Biochemist: The target is a YolD-like family protein from Bacillaceae: MKDRGIMKWMPAFIQPEQMKMMKEAQADYYKLEKPVLDEHEIEEINSTILEAIEFTQEVTVTYFENGSFKPCMGYIHFLDQYNKHIRVMDKFEEVHRIKFEDIINVQII

The starting antibody Fv, numbered sequentially along each chain, is: VH: QVQLVESGPGLVQPSQSLSITCTVSGFSLTEKAIHWVRQSPGKGLEWLGVIGRRGKRLYNAAFISRLSITKDNSKSQVFFKMNSLQPNDTAVYYCDRLKTGDDPEDYWGQGTLVTVSA VL: DVLMTQSPLSLPVSLGDQASISCRSSQTLLLNNVNIDVEWYLQKPGQSPKLLIYKTSNRAYGVPDRFSGSGSGTDFTLKISRVEAEDLGVYYCFQTLEDPLTFGGGTKLEIK

Structural biologist: All the structures and binding outcomes here are predictions, with no affinity measurements behind them.

Biochemist: What does VH Leu58Ala + Asp102Asn do?

Structural biologist: The modelled interaction gets weaker. In CDR-H2, Leu58 rests against target Lys91 and Phe92, which alanine is too short to reach. In CDR-H3, Asn102 hydrogen-bonds to the backbone of target Arg97 but gives up aspartate's salt bridge. Either loss could be responsible, and the starting design remains the parent.

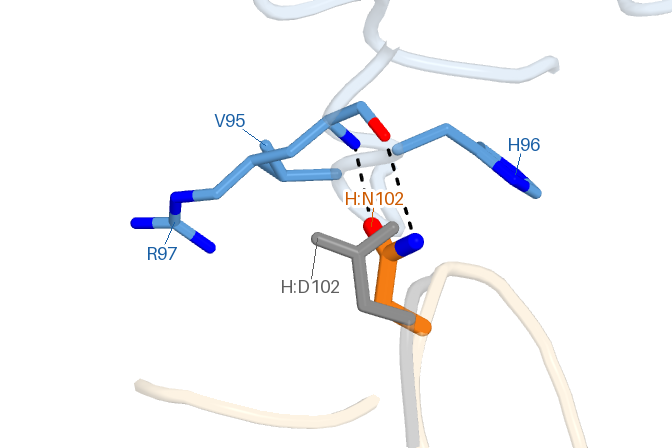
VH Asp102Asn beside target Val95, His96 and Arg97, with the old side chain gray, the new one orange and target residues blue. Only one of the repeated predictions is pictured each time, with dashes for its possible hydrogen bonds; the description keeps to bonds found in a majority of the models.

Biochemist: How about VH Gly101Gln + VL Asn33Trp?

Structural biologist: This mutant is far less likely to bind, by the model, and is dropped. VH Gly101 grazes target Val95 and His96, while VL Asn33 has no lasting contact. Both grow, so crowding is plausible, but the mutant has no reliable pose to inspect.

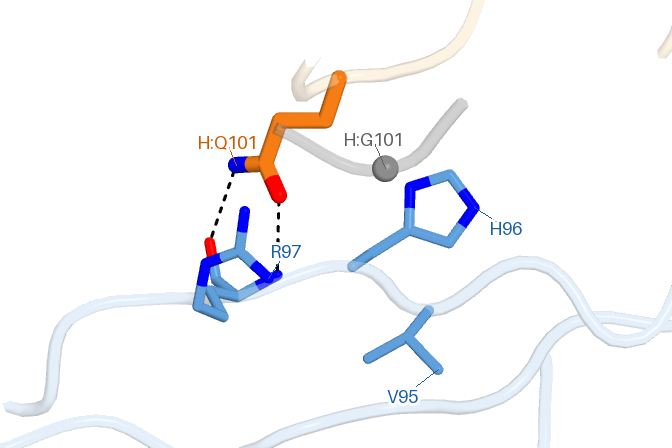
VH Gly101Gln with target Val95, His96 and Arg97.

Biochemist: And VH Arg53Trp + Gly101Asn?

Structural biologist: Predicted affinity decreases sharply, so the parent stays. VH Arg53 normally hydrogen-bonds with target Glu93, but this complex cannot be placed with confidence either. VH position 101 may have no room for a side chain, though each replacement comes with a tryptophan elsewhere.

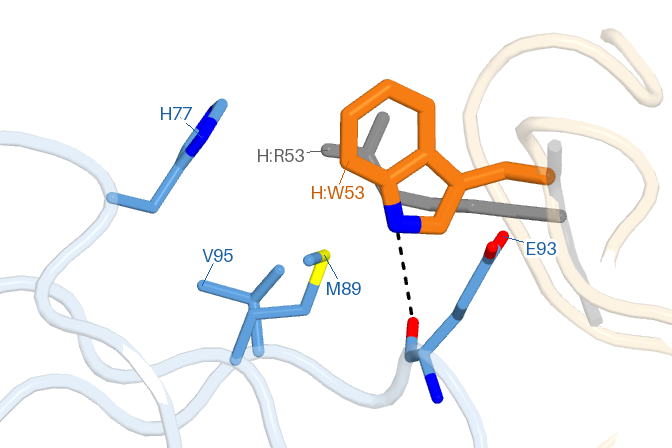
VH Arg53Trp with target His77, Met89, Glu93 and Val95.

Biochemist: What happens with VH Arg54Glu?

Structural biologist: The modelled interaction gets stronger, making this the new parent. The local contacts don't explain it: this CDR-H2 residue keeps its backbone hydrogen bond to target Glu93, but loses contact with Met89 and trades a salt bridge for a like charge beside Glu93.

The pose shifts, however. VH His35 gains a hydrogen bond to target Glu94, VH Trp47 meets Phe92 and VH Arg53 meets Val95. Those gains may outweigh the losses, which include VL Asp99's salt bridge to target Lys91.

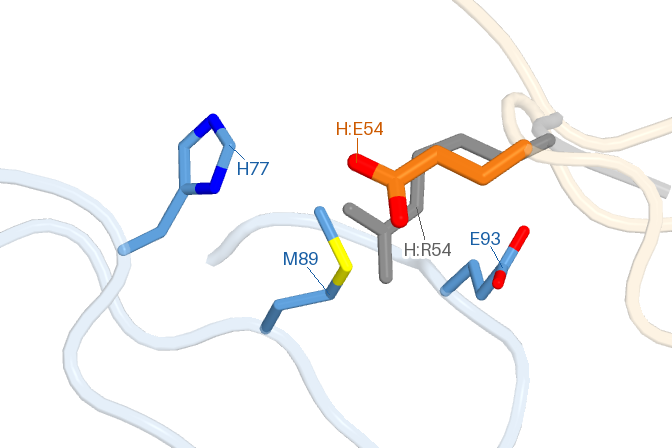
VH Arg54Glu with target His77, Met89 and Glu93.

Biochemist: What about VH Thr100Ser?

Structural biologist: Predicted affinity decreases, and we keep threonine. Serine still touches target Glu94 and even adds a hydrogen bond. But the pose moves: CDR-L2 gains hydrogen bonds, while VH Arg53 leaves target Val95 and VH Lys56 loses its bond to the Lys91 backbone. Threonine's methyl group may help seat CDR-H3.

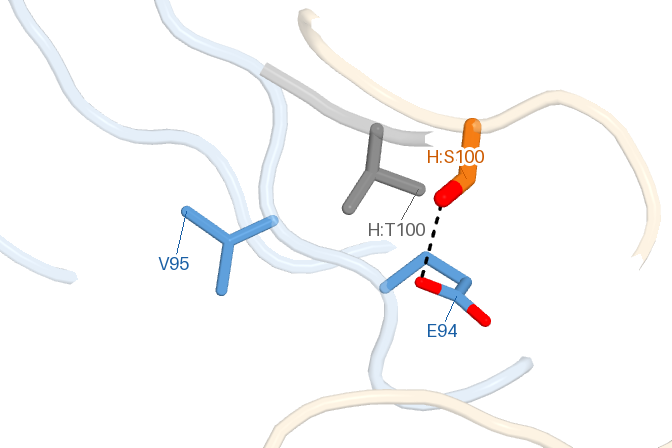
VH Thr100Ser with target Glu94 and Val95.

Biochemist: How does VH Lys32Arg + VL Glu98His fare?

Structural biologist: It is more likely to bind, by the model, and becomes the parent. Neither old residue holds the target steadily. Now Arg32, in CDR-H1, forms a salt bridge with target Glu94, and His98, in CDR-L3, brushes Lys91. As the pose adjusts, VH Ala33 recovers a backbone hydrogen bond to Glu94 and VH His35 loses its bond there. Arginine's longer reach is an appealing explanation, but the mutations aren't separated.

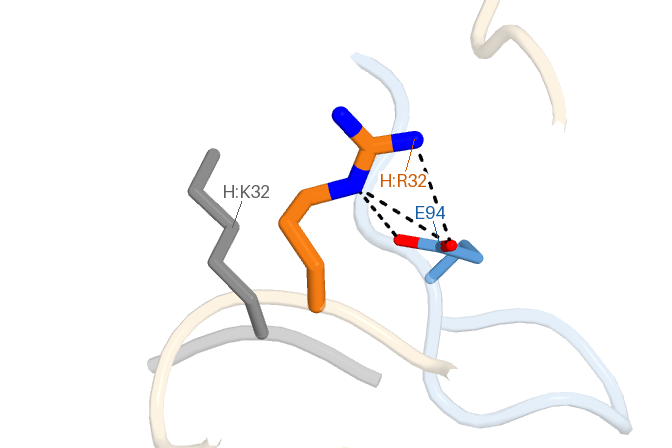
VH Lys32Arg with target Glu94.

Biochemist: And VH Arg57Lys?

Structural biologist: Predicted affinity is essentially unchanged, as is the parent. Neither side chain engages the target from this CDR-H2 position, and the charge is conserved.

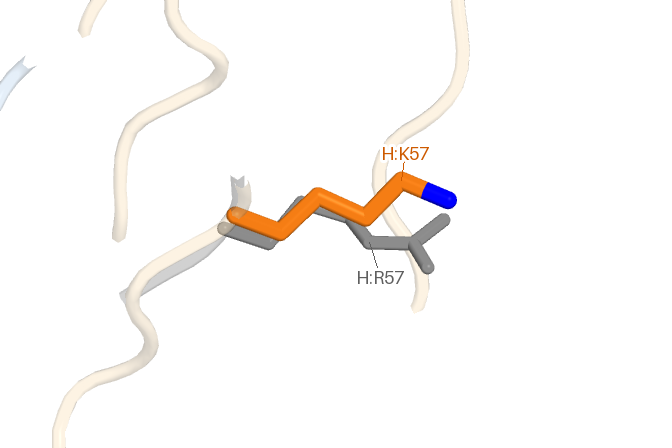
VH Arg57Lys, with no target residue near enough to draw.

Biochemist: What comes of VH Val50Tyr + Glu54Phe?

Structural biologist: The modelled interaction gets much weaker, so neither is kept. Tyr50 retains valine's contact with target Phe92 and adds a hydrogen bond to the Lys91 backbone. Phe54 removes the like charge beside target Glu93 and reaches Met89. Yet VH Arg32 loses its salt bridge to Glu94, and VH Lys56 its backbone bond to Glu93. The rings may disturb their neighbours' fit.

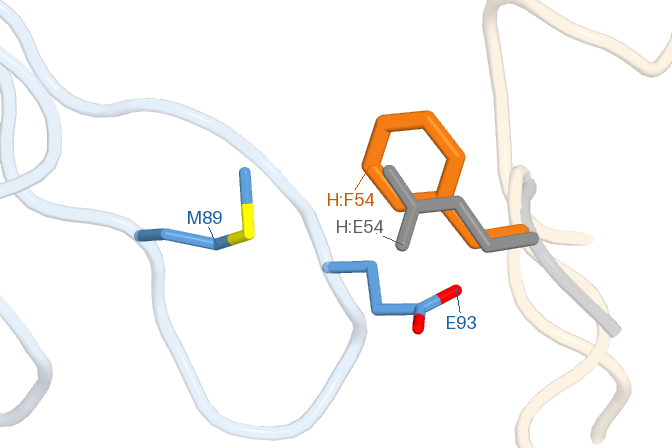
VH Glu54Phe with target Met89 and Glu93, the old binder laid onto the new pose.

Biochemist: What does VL Ile36Ser do?

Structural biologist: Predicted affinity increases, and this mutant becomes the parent. Isoleucine in CDR-L1 lies against target Pro71, whereas serine only skims it. A smaller, polar residue might let the loop settle more comfortably, but the contacts offer no clear reason.

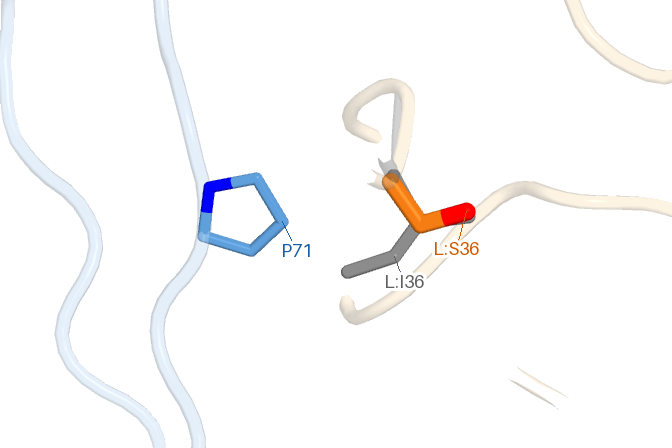
VL Ile36Ser with target Pro71, the old binder laid onto the new pose.

Biochemist: And next door, VL Asn35Thr?

Structural biologist: The model finds it about as likely to bind, so asparagine stays. Both small polar residues sit at the fringe of target Pro71. VL Thr96 picks up a contact with target Phe92, without evident benefit.

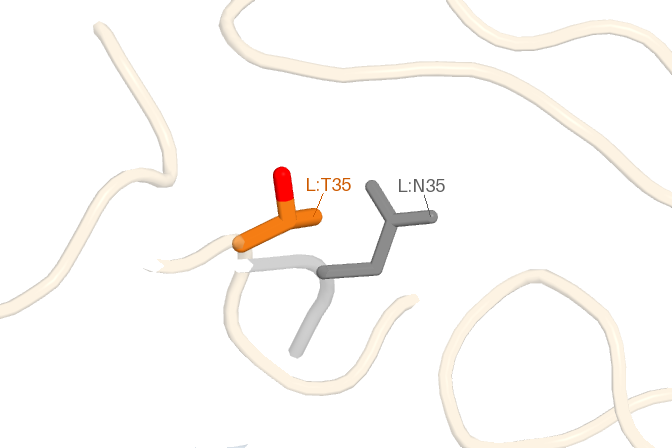
VL Asn35Thr, with no target residue close enough to show.

Biochemist: How about VH Arg53Lys + VL Val34Trp?

Structural biologist: The modelled interaction holds about steady, and the parent stands. VH Lys53 keeps the backbone hydrogen bond to target Glu93 but loses arginine's packing against Glu93 and Val95. VL Trp34, like valine, covers target Phe69 and Pro71, exchanging Lys70 for Thr62. Both could be neutral, or their effects could cancel.

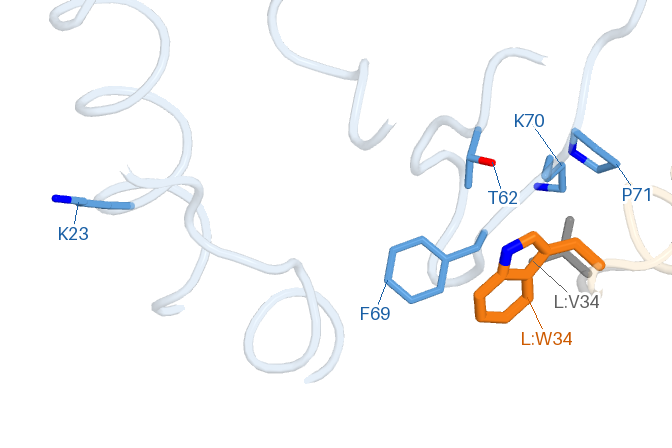
VL Val34Trp with target Lys23, Thr62, Phe69, Lys70 and Pro71.

Biochemist: What about VH Val50Tyr + VL His98Asp?

Structural biologist: Predicted affinity decreases a great deal, and the mutant is set aside. VL Asp98, like histidine, hardly meets target Lys91. VH Tyr50 again bonds to that residue's backbone and touches Phe92. CDR-H3 gains contacts, but VH Leu58 comes away from both Lys91 and Phe92. With two large drops sharing this tyrosine, I suspect it crowds the site, although it never appears alone.

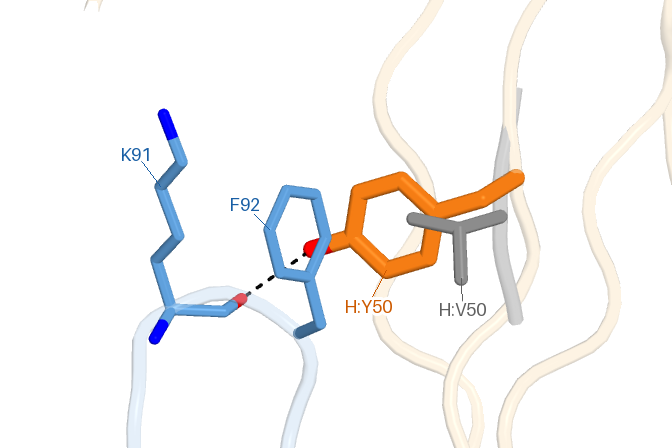
VH Val50Tyr with target Lys91 and Phe92.

Biochemist: What happens with VL Thr56Val + Asn58Asp?

Structural biologist: The modelled interaction gets stronger, and both pass into the parent. In CDR-L2, position 56 makes no steady contact either way. Asn58 hydrogen-bonds to target Glu65 and Asn66; aspartate keeps the Asn66 bond and adds a salt bridge to Lys70. That may outweigh the like charge near Glu65 and VL Thr96's lost backbone bond to target Lys91, though an indirect contribution from valine is possible.

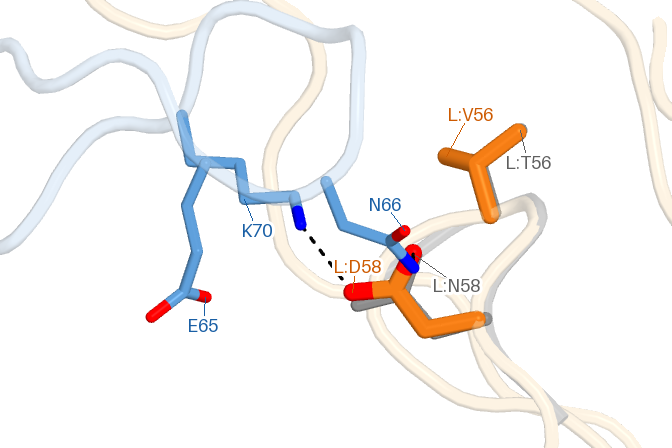
VL Asn58Asp and Thr56Val with target Glu65, Asn66 and Lys70.

Biochemist: And VH Arg53Tyr + VL Asp99Leu?

Structural biologist: It is less likely to bind, by the model, and isn't carried forward. VH Tyr53 keeps the backbone bond to target Glu93 and adds contact with Met89 and Val95. VL Leu99 lies against target Lys91 and Phe92 but cannot make aspartate's salt bridge to Lys91. VH Lys56 also loses its backbone bond to Glu93. The extra nonpolar contact apparently fails to repay those polar losses.

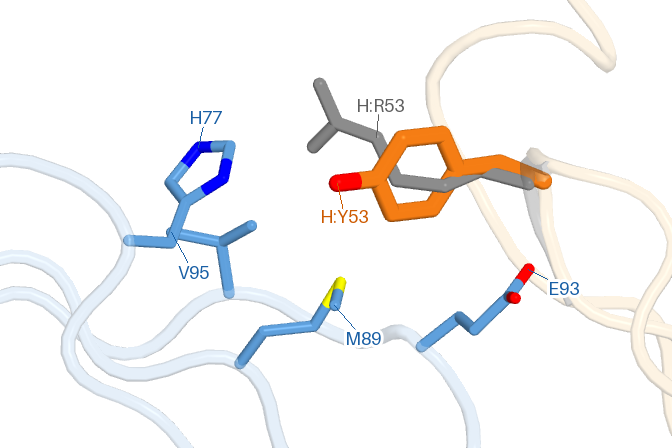
VH Arg53Tyr with target His77, Met89, Glu93 and Val95.

Biochemist: What does VH Gly52Arg + Arg53Trp do?

Structural biologist: Predicted affinity decreases steeply, leaving the parent in place. VH Gly52 sits just off target Phe92 and Glu93, and VH Arg53 holds Glu93 through its backbone. Two bulky replacements may overfill this stretch of CDR-H2, but no dependable pose emerges to show it.

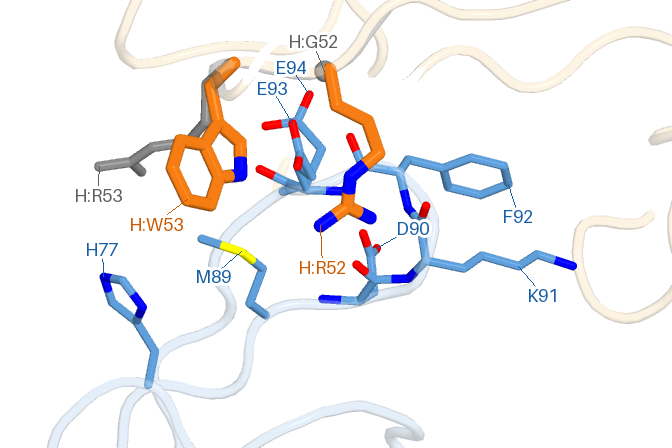
VH Arg53Trp and Gly52Arg with target His77 and Met89 through Glu94, the mutant laid onto the parent's pose.

Biochemist: Which design comes out best overall?

Structural biologist: The one carrying VH Lys32Arg + Arg54Glu and VL Ile36Ser + Thr56Val + Asn58Asp + Glu98His. Its predicted affinity is far higher than at the start, and its interface is modelled with confidence.

Its sequence is: VH: QVQLVESGPGLVQPSQSLSITCTVSGFSLTERAIHWVRQSPGKGLEWLGVIGREGKRLYNAAFISRLSITKDNSKSQVFFKMNSLQPNDTAVYYCDRLKTGDDPEDYWGQGTLVTVSA VL: DVLMTQSPLSLPVSLGDQASISCRSSQTLLLNNVNSDVEWYLQKPGQSPKLLIYKVSDRAYGVPDRFSGSGSGTDFTLKISRVEAEDLGVYYCFQTLHDPLTFGGGTKLEIK

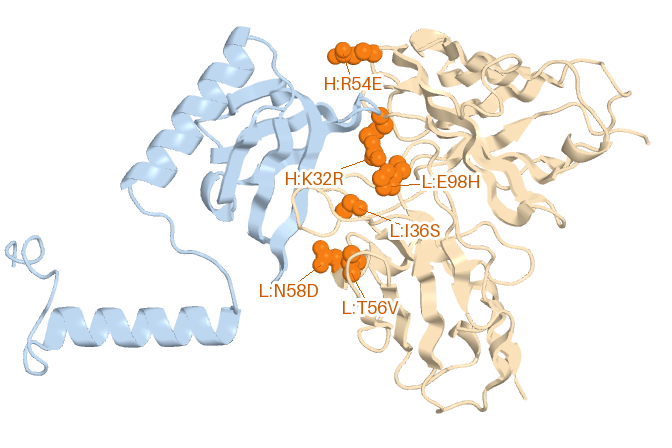
The whole final complex, target pale blue and binder pale orange, with side chains that differ from the start as orange spheres.

Biochemist: So what does this target want from a binder?

Structural biologist: The predictions favor a close fit around target Lys91 to Glu94. VH His35, Val50 and Leu58 and VL Leu101 surround Phe92 with moderately sized, mostly nonpolar side chains. The backbone of VH residues 53 to 56 holds Glu93, and threonine suits VH position 100, beside Glu94, better than serine.

Around that core, the favored design pairs charges: VH Arg32 with target Glu94, VH Asp102 with Arg97, VL Asp99 with Lys91, VL Lys55 with Glu65 and VL Asp58 with Lys70. VH Glu54 is the exception, preferred to arginine despite neighbouring Glu93. Near target Pro71, VL Leu31 and Val34 supply nonpolar contact, while VL position 36 does better with serine than isoleucine.

Judging from paired mutations, the predictions argue against enlarging VH Gly52 or Gly101, putting large aromatics at VH positions 50 and 53, shortening VH Leu58, or neutralizing VH Asp102 or VL Asp99.